A phenylalanine in a loop, just ahead of a helix rich in leucine and arginine, is the most distinctive residue of this site on a nitrogen fixation protein from Candidatus Thiodictyon syntrophicum. All structures and effects described here were computed, and none was measured in the laboratory.

Target sequence: MKIAIATKDYTRVAGHAGQARHWLLYDSEAQGPQPVRVELPKAQVFHHWEGEGPHPLDGICAIVAGSAGEGFRRRMAKQGVELLLTGEPDADRALRSVLSGEVLPDPGFDPGMLLCRLRDLFSKH

Starting binder sequence: SYPTEDEIRYIVRNVPKLASPENERDFLRFYRLFQRTRRGERLSRAEMAEYKRLFYKLNRIISQ

Predicted complex (target, then binder):
Amino acid sequence: MKIAIATKDYTRVAGHAGQARHWLLYDSEAQGPQPVRVELPKAQVFHHWEGEGPHPLDGICAIVAGSAGEGFRRRMAKQGVELLLTGEPDADRALRSVLSGEVLPDPGFDPGMLLCRLRDLFSKH
Amino acid sequence: SYPTEDEIRYIVRNVPKLASPENERDFLRFYRLFQRTRRGERLSRAEMAEYKRLFYKLNRIISQ
Repeated sequence: MKIAIATKDYTRVAGHAGQARHWLLYDSEAQGPQPVRVELPKAQVFHHWEGEGPHPLDGICAIVAGSAGEGFRRRMAKQGVELLLTGEPDADRALRSVLSGEVLPDPGFDPGMLLCRLRDLFSKH
Repeated sequence: SYPTEDEIRYIVRNVPKLASPENERDFLRFYRLFQRTRRGERLSRAEMAEYKRLFYKLNRIISQ
């Protein structure tokens, strides 16, 4: 079983999964510490990827991301890859939730953003 | 960077659309849950539900 988490920096779950370059890859059958950090070459970022030859994320059954475009969603559906959209900002927690069967927060759930917006309200005054 | 508890109290009390005892309680409870997740603590199912509920409630208030 292989699960990939789209991330901004290996720690925060990314929006725009098709644009993500930094991924956490969990493989239940792999040896060594899990998950592993995978940086996609620019040509293999899914937005740019033409589908020819091996891909670093081949064989995944699911992708976790904050958001994805319609084209990306259709591509994943065609390949039988489950797309799990969530507002969970922490990539390790998102992975743990998927593995344990815990409910992921809804898309758009971004506690850090809310606190930044609160601070920004004050700054505008 | 994120505000501190004291800064949250100050902001809530001094931005008119936010100024109420209920909003202050909700923002402080939300912040405390946020800080626990930042430290890597796992929230219970009930606590996660509360965290989500507060997020959407407060996000709506800020967005008015």

The binder was a three-helix miniprotein of 64 residues, so higher residue numbers always belong to the target. Initially, its first two helices lay against the target stretch from P111 to F122, while its third reached F109 and R117. Each mutant was made from, and compared with, the best binder so far, called the working design.

## Mutant 1

Y2H, F30Q and F55L together greatly reduced predicted binding. Binder Y2 had touched target G112 and C116, F30 had rested against P111, L114 and L115, and F55 had covered G108 through P111 and L114. The mutant could not be placed reliably on the target. Lost aromatic surface was a plausible cause, although no single replacement could be blamed.

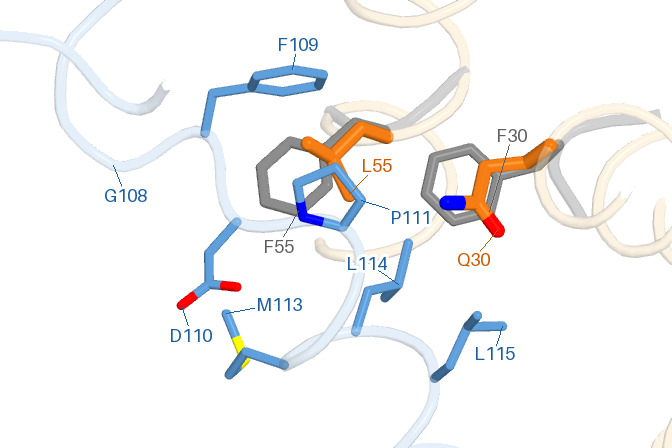
F55L and F30Q overlaid on the earlier pose near target F109, P111, L114 and L115, with old side chains gray, new ones orange and target residues blue. The close-ups each come from a single predicted structure, whose polar contacts are dashed; some don't hold up in repeat predictions, and the text doesn't count them.

## Mutant 2

With M48F, A49R and K52M, predicted binding was improved, and this became the working design. Binder M48 had made no lasting contact, whereas F48 met target R93, P105 and F109. M52 gave up the lysine's salt bridge to D106 but kept F109 and added P105. R49 only grazed E102, and binder Y56 gained a hydrogen bond to D106. Better nonpolar coverage of the target loop probably outweighed the lost ion pair.

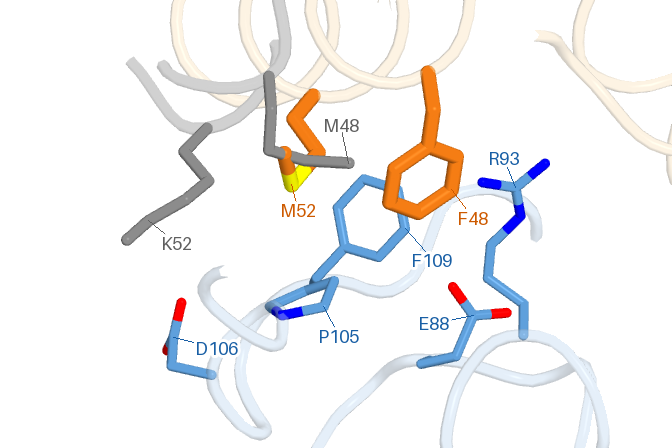
K52M and M48F beside target R93, P105, D106 and F109.

## Mutant 3

The mutant carrying F48Y and N59D was predicted to bind better, and both replacements were kept. Binder Y48 preserved the ring's contacts and added a hydrogen bond to target E88. D59 exchanged the asparagine's hydrogen bond to R117 for a salt bridge, while losing contact with L114. Either new polar interaction could have accounted for the gain.

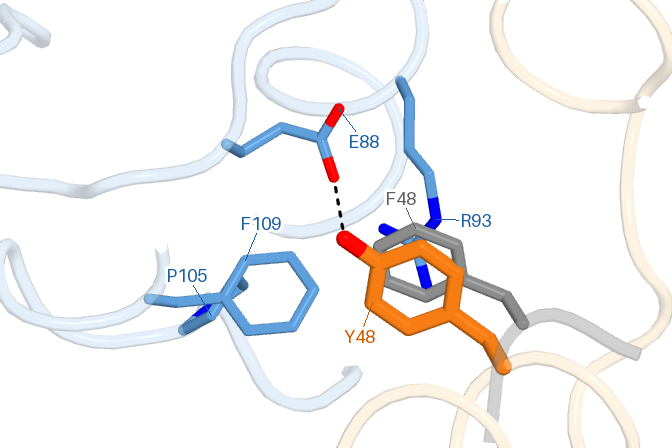
F48Y with target E88, R93, P105 and F109.

## Mutant 4

R42K left predicted binding essentially unchanged and was not adopted. Binder R42 had lain against target R96, and the lysine withdrew from that contact but still held a positive charge nearby, so any repulsion presumably remained. Binder M52 also lost a contact with V103.

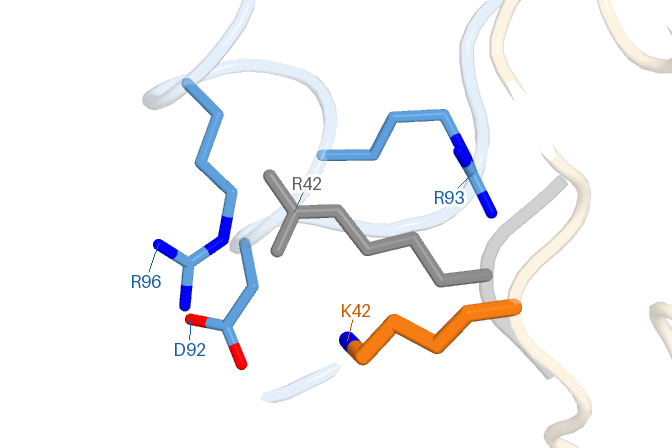
R42K near target D92, R93 and R96.

## Mutant 5

R45M, Y48F and F55Y made the binder more likely to bind, by the model, and entered the working design. Binder Y55 kept the ring against target F109, D110, P111 and L114 and added hydrogen bonds to the backbone of G108 and D110. M45 lost the arginine's salt bridge to E102 but lay along R93 and R96, whose aliphatic stems can accommodate a nonpolar neighbor. F48 still touched E88, without the hydrogen bond. Binder R42 also left R96 to pair with D90 and D92, so the gain had several possible sources.

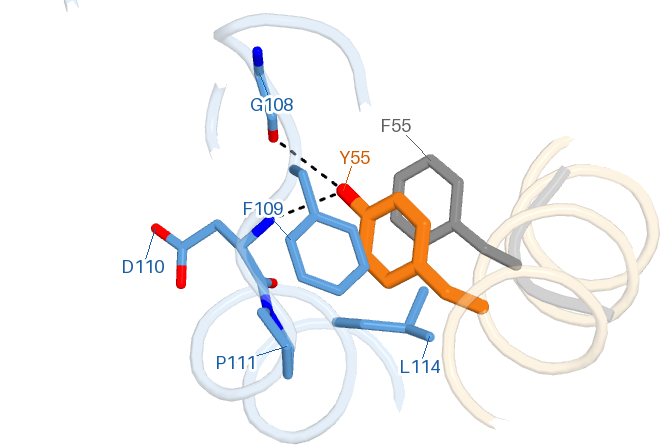
F55Y against target G108, F109, D110, P111 and L114.

## Mutant 6

Predicted binding was about the same with R49K and Y51F, and neither was retained. Like the arginine, binder K49 formed a salt bridge with target E102, and F51 met F109 and P111 as the tyrosine had. The charge at 49 and the ring at 51 were apparently sufficient for these contacts.

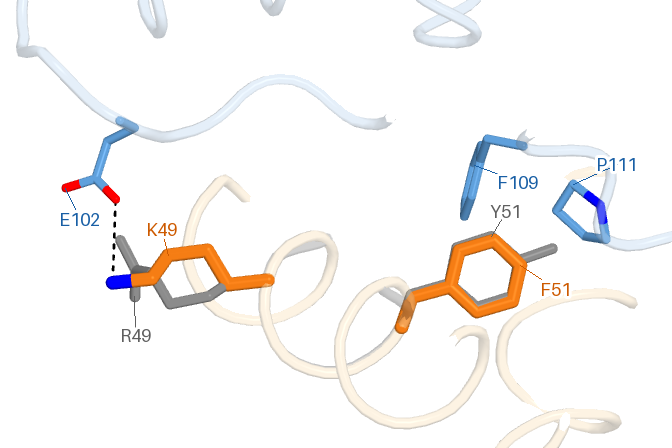
Y51F and R49K with target E102, F109 and P111.

## Mutant 7

T37E improved predicted binding and was carried forward. Binder T37, in the second helix, had no persistent partner, whereas the longer, acidic glutamate formed a salt bridge with target R93, the likeliest source of the gain. Binder F48 also picked up P89 and D59 picked up L114, while M45 lost E102.

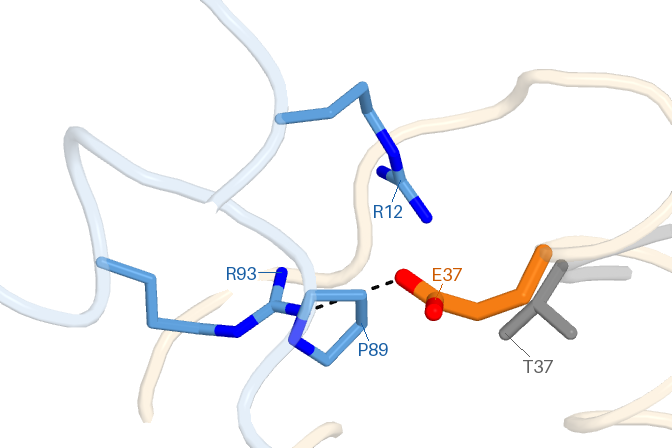
T37E near target P89 and R93.

## Mutant 8

Combining L43Q with Y55N gave a mutant predicted to bind much worse. The backbone of binder L43 had hydrogen-bonded to target R93, but Q43 made no stable contact. N55 touched only F109, forfeiting the tyrosine's backbone hydrogen bonds and most of its packing. Binder R42 also lost its salt bridges. Two regions of the interface thus seemed to have loosened, and their shares could not be separated.

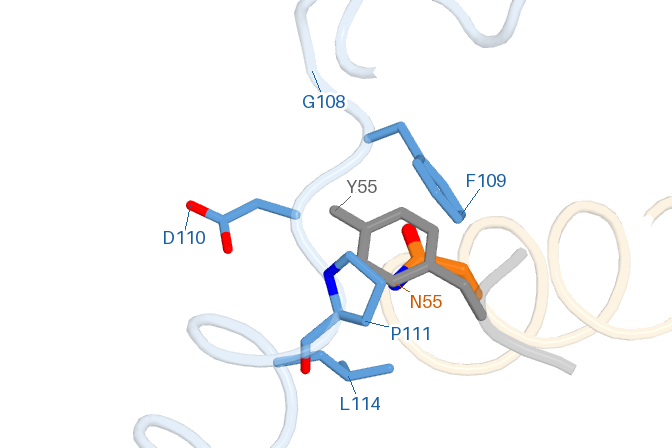
Y55N beside target G108, F109, D110, P111 and L114.

## Mutant 9

F30Y reduced predicted binding, and the phenylalanine stayed. Binder Y30 kept the contacts with target P111, L114 and L115 and even added a hydrogen bond to the P111 backbone, while F48 lost P89. The contacts did not clearly explain the result, although burying a hydroxyl in a nonpolar patch can cost more than its hydrogen bond returns.

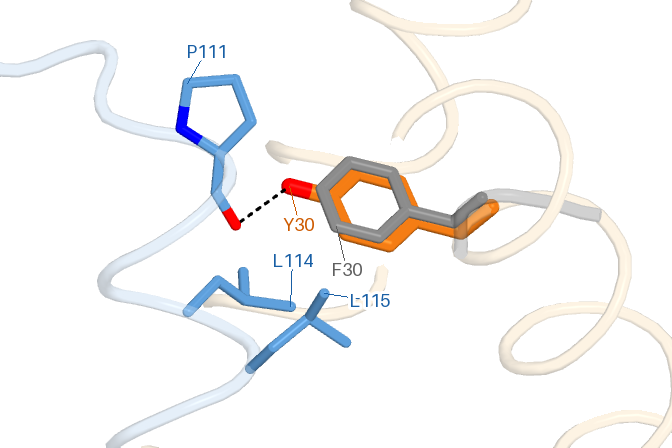
F30Y among target P111, L114 and L115.

## Mutant 10

By the model, the S44F mutant was less likely to bind. Binder S44, in the loop before the third helix, had only brushed target R93, and the phenylalanine found no lasting partner. F48 again lost P89. These small changes offered little explanation, but a bulky group may have disturbed the loop.

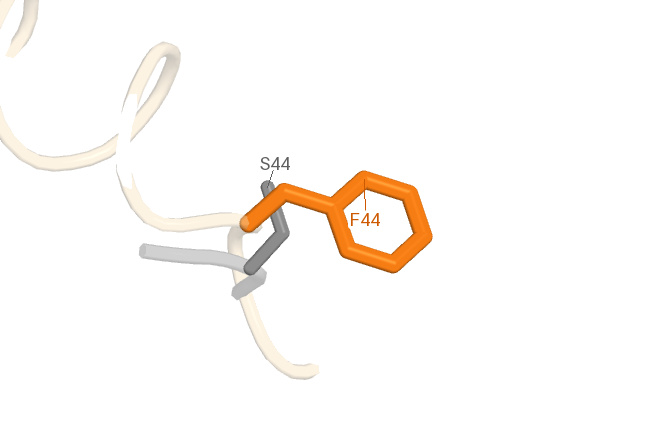
S44F, with no target residue close enough to be drawn.

## Mutant 11

Predicted binding fell sharply with S1R, F27L and F48L. Binder R1 kept the backbone hydrogen bond to target R119, and L27 still met L118. L48, however, retained only R93, losing E88, P89, P105 and F109. The smaller side chain at 48 was the most visible deficit, though it was not tested alone.

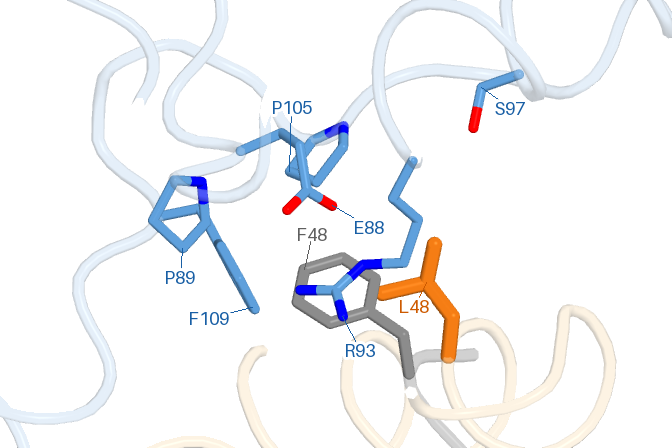
F48L with target E88, P89, R93, P105 and F109.

## Mutant 12

R42N, F48K and M52P produced a large reduction in predicted binding. Binder N42 lost the salt bridges to target D90 and D92, and K48 abandoned the ring's contacts to pair with E102. P52 scarcely reached F109, whereas methionine had covered both it and P105. Proline, which lacks a backbone hydrogen-bond donor, may also have distorted the third helix.

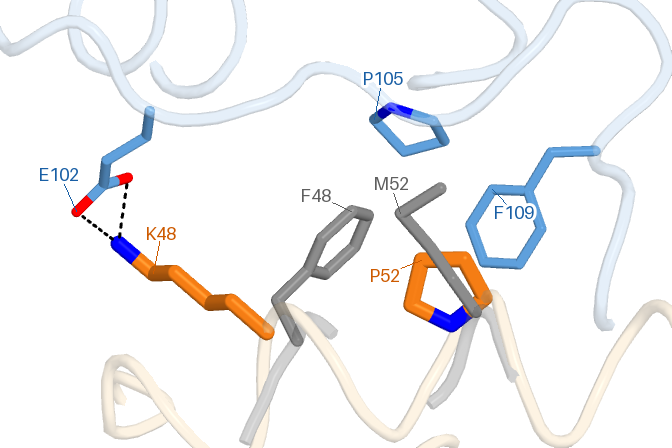
F48K and M52P near target E102, P105 and F109, with the old binder superimposed on the new pose.

## Mutant 13

The Y56R mutant was predicted to bind far worse. Binder Y56 had hydrogen-bonded to both the side chain and the backbone of target D106. Despite its complementary charge, the arginine made no consistent contact, and binder L43, M45 and F48 each lost an interaction. The rigid tyrosine probably supplied a geometry that the flexible arginine could not reproduce.

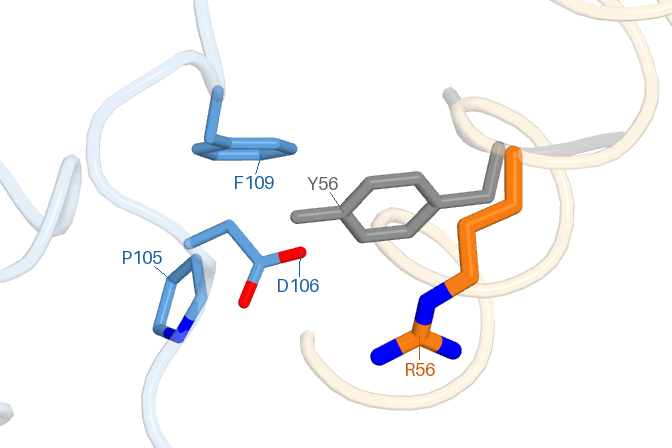
Y56R beside target P105, D106 and F109.

## Mutant 14

With F27R and L43F, the binder was much less likely to bind, by the model. Binder F27 had rested against target L118, whereas R27 hydrogen-bonded to the backbone of V98 in a shifted pose. F43 lost the backbone bond to R93, and binder S1 and Y2 lost contacts with R119, G112 and C116. A charge facing the hydrophobic helix may have displaced the binder, although L43F could have contributed.

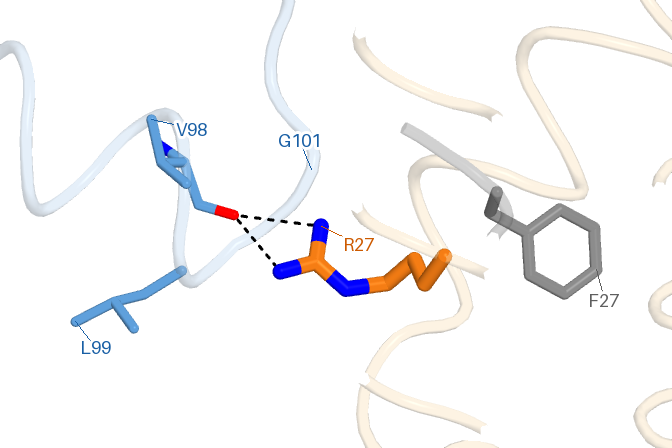
F27R near target V98, L99 and G101, with the old binder superimposed on the new pose.

## Mutant 15

Y55R strongly reduced predicted binding. Binder Y55 had combined packing against target F109, P111 and L114 with hydrogen bonds to the loop backbone, and with arginine no dependable pose was obtained. This single replacement suggested that the position needed an aromatic ring, consistent with the earlier leucine and asparagine mutants.

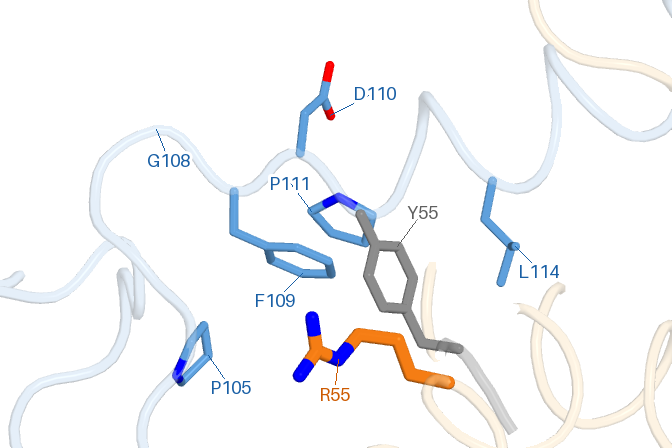
Y55R with target G108, F109, D110, P111 and L114.

## Mutant 16

R42T, L43Y and F48D were together predicted to make binding much worse. None of the new residues held a contact, so the bonds to target D90, D92 and R93 and all the ring's packing disappeared. Binder E37 and M45 also lost R93. This whole edge of the interface appeared to have come away.

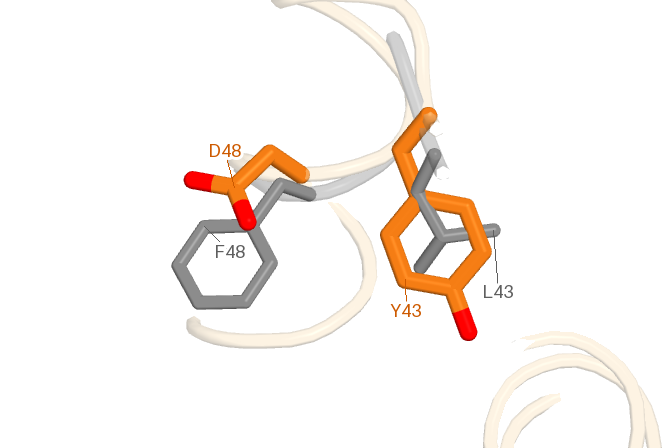
F48D and L43Y, with the old binder superimposed on the new pose and no target residue near enough to be drawn.

## Mutant 17

Predicted binding was greatly reduced by Y2F, F48R and I62L. Binder F2 still met target G112 and C116 but lost a backbone hydrogen bond to R119. R48 paired with E88, yet lost P89 and P105 and brought a positive charge close to R93. L62 kept L114 and R117 but no longer reached L118 or L121. Repulsion and poorer packing were both possible causes.

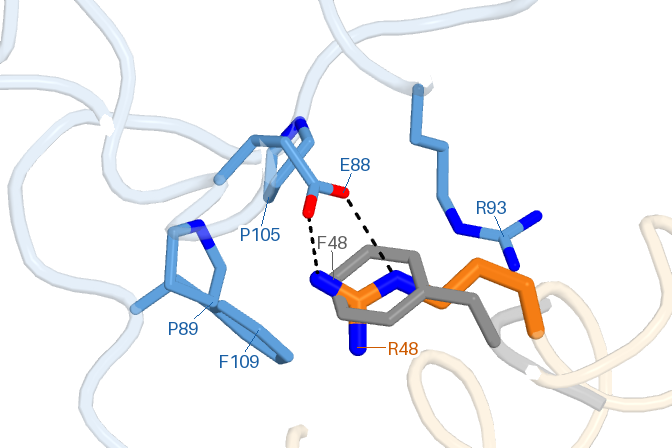
F48R among target E88, P89, R93, P105 and F109.

## Mutant 18

Y2L and L18M made no appreciable difference to predicted binding and were not kept. Binder L2 retained target G112, exchanged C116 for L115 and lost the backbone bond to R119. M18 settled against L118, which the leucine had only skimmed. Either both positions were tolerant or their effects cancelled.

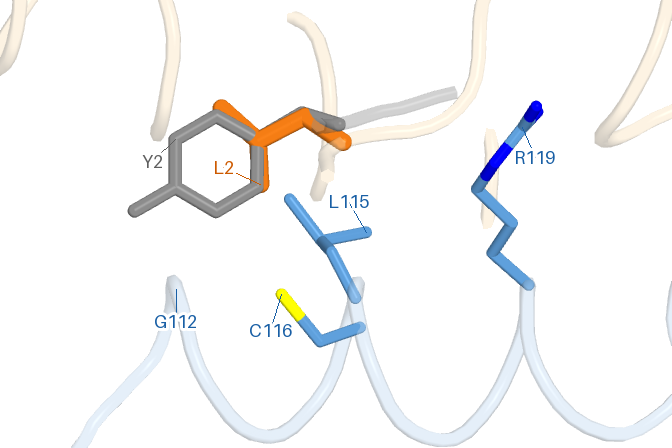
Y2L near target G112, L115, C116 and R119.

## Final design

Mutant 7 was the best overall, and it was predicted to bind far better than the starting binder, with a confidently modelled interface. It carried T37E, R45M, M48F, A49R, K52M, F55Y and N59D.

Final binder sequence: SYPTEDEIRYIVRNVPKLASPENERDFLRFYRLFQRERRGERLSMAEFREYMRLYYKLDRIISQ

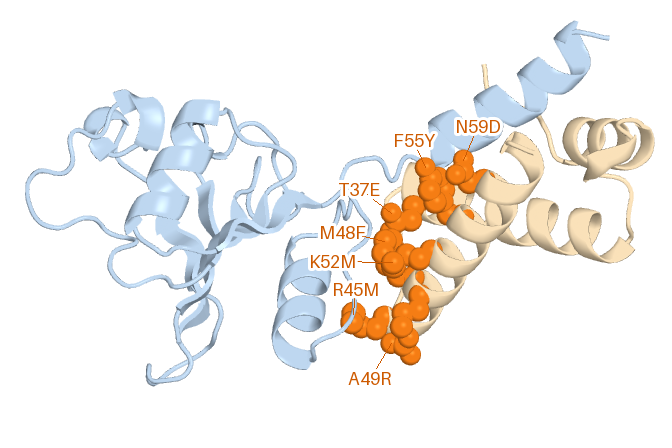
The final complex, with the target pale blue, the binder pale orange and side chains that differ from the start as orange spheres.

The predictions favored a broad hydrophobic surface around the target's F109 loop and the following helix. Aromatic rings at binder 48, 51 and 55, with M52, enclosed the loop, and tyrosines at 55 and 56 hydrogen-bonded to it. Binder F27, F30, F34 and I62 covered the helix from P111 to L121, with phenylalanine preferred over tyrosine at 30. At the margins, the favored design placed acids at binder 37 and 59 opposite target R93 and R117, bases at 42 and 49 opposite D90, D92 and E102, and M45 along R93 and R96.

The clearest replacements to avoid, according to the predictions, were arginine at binder 55 or 56, tyrosine at 30 and phenylalanine at 44. Nonaromatic replacements of F48, any replacement of L43, arginine at 27 and proline at 52 were also disfavored, although these were tested only in combination.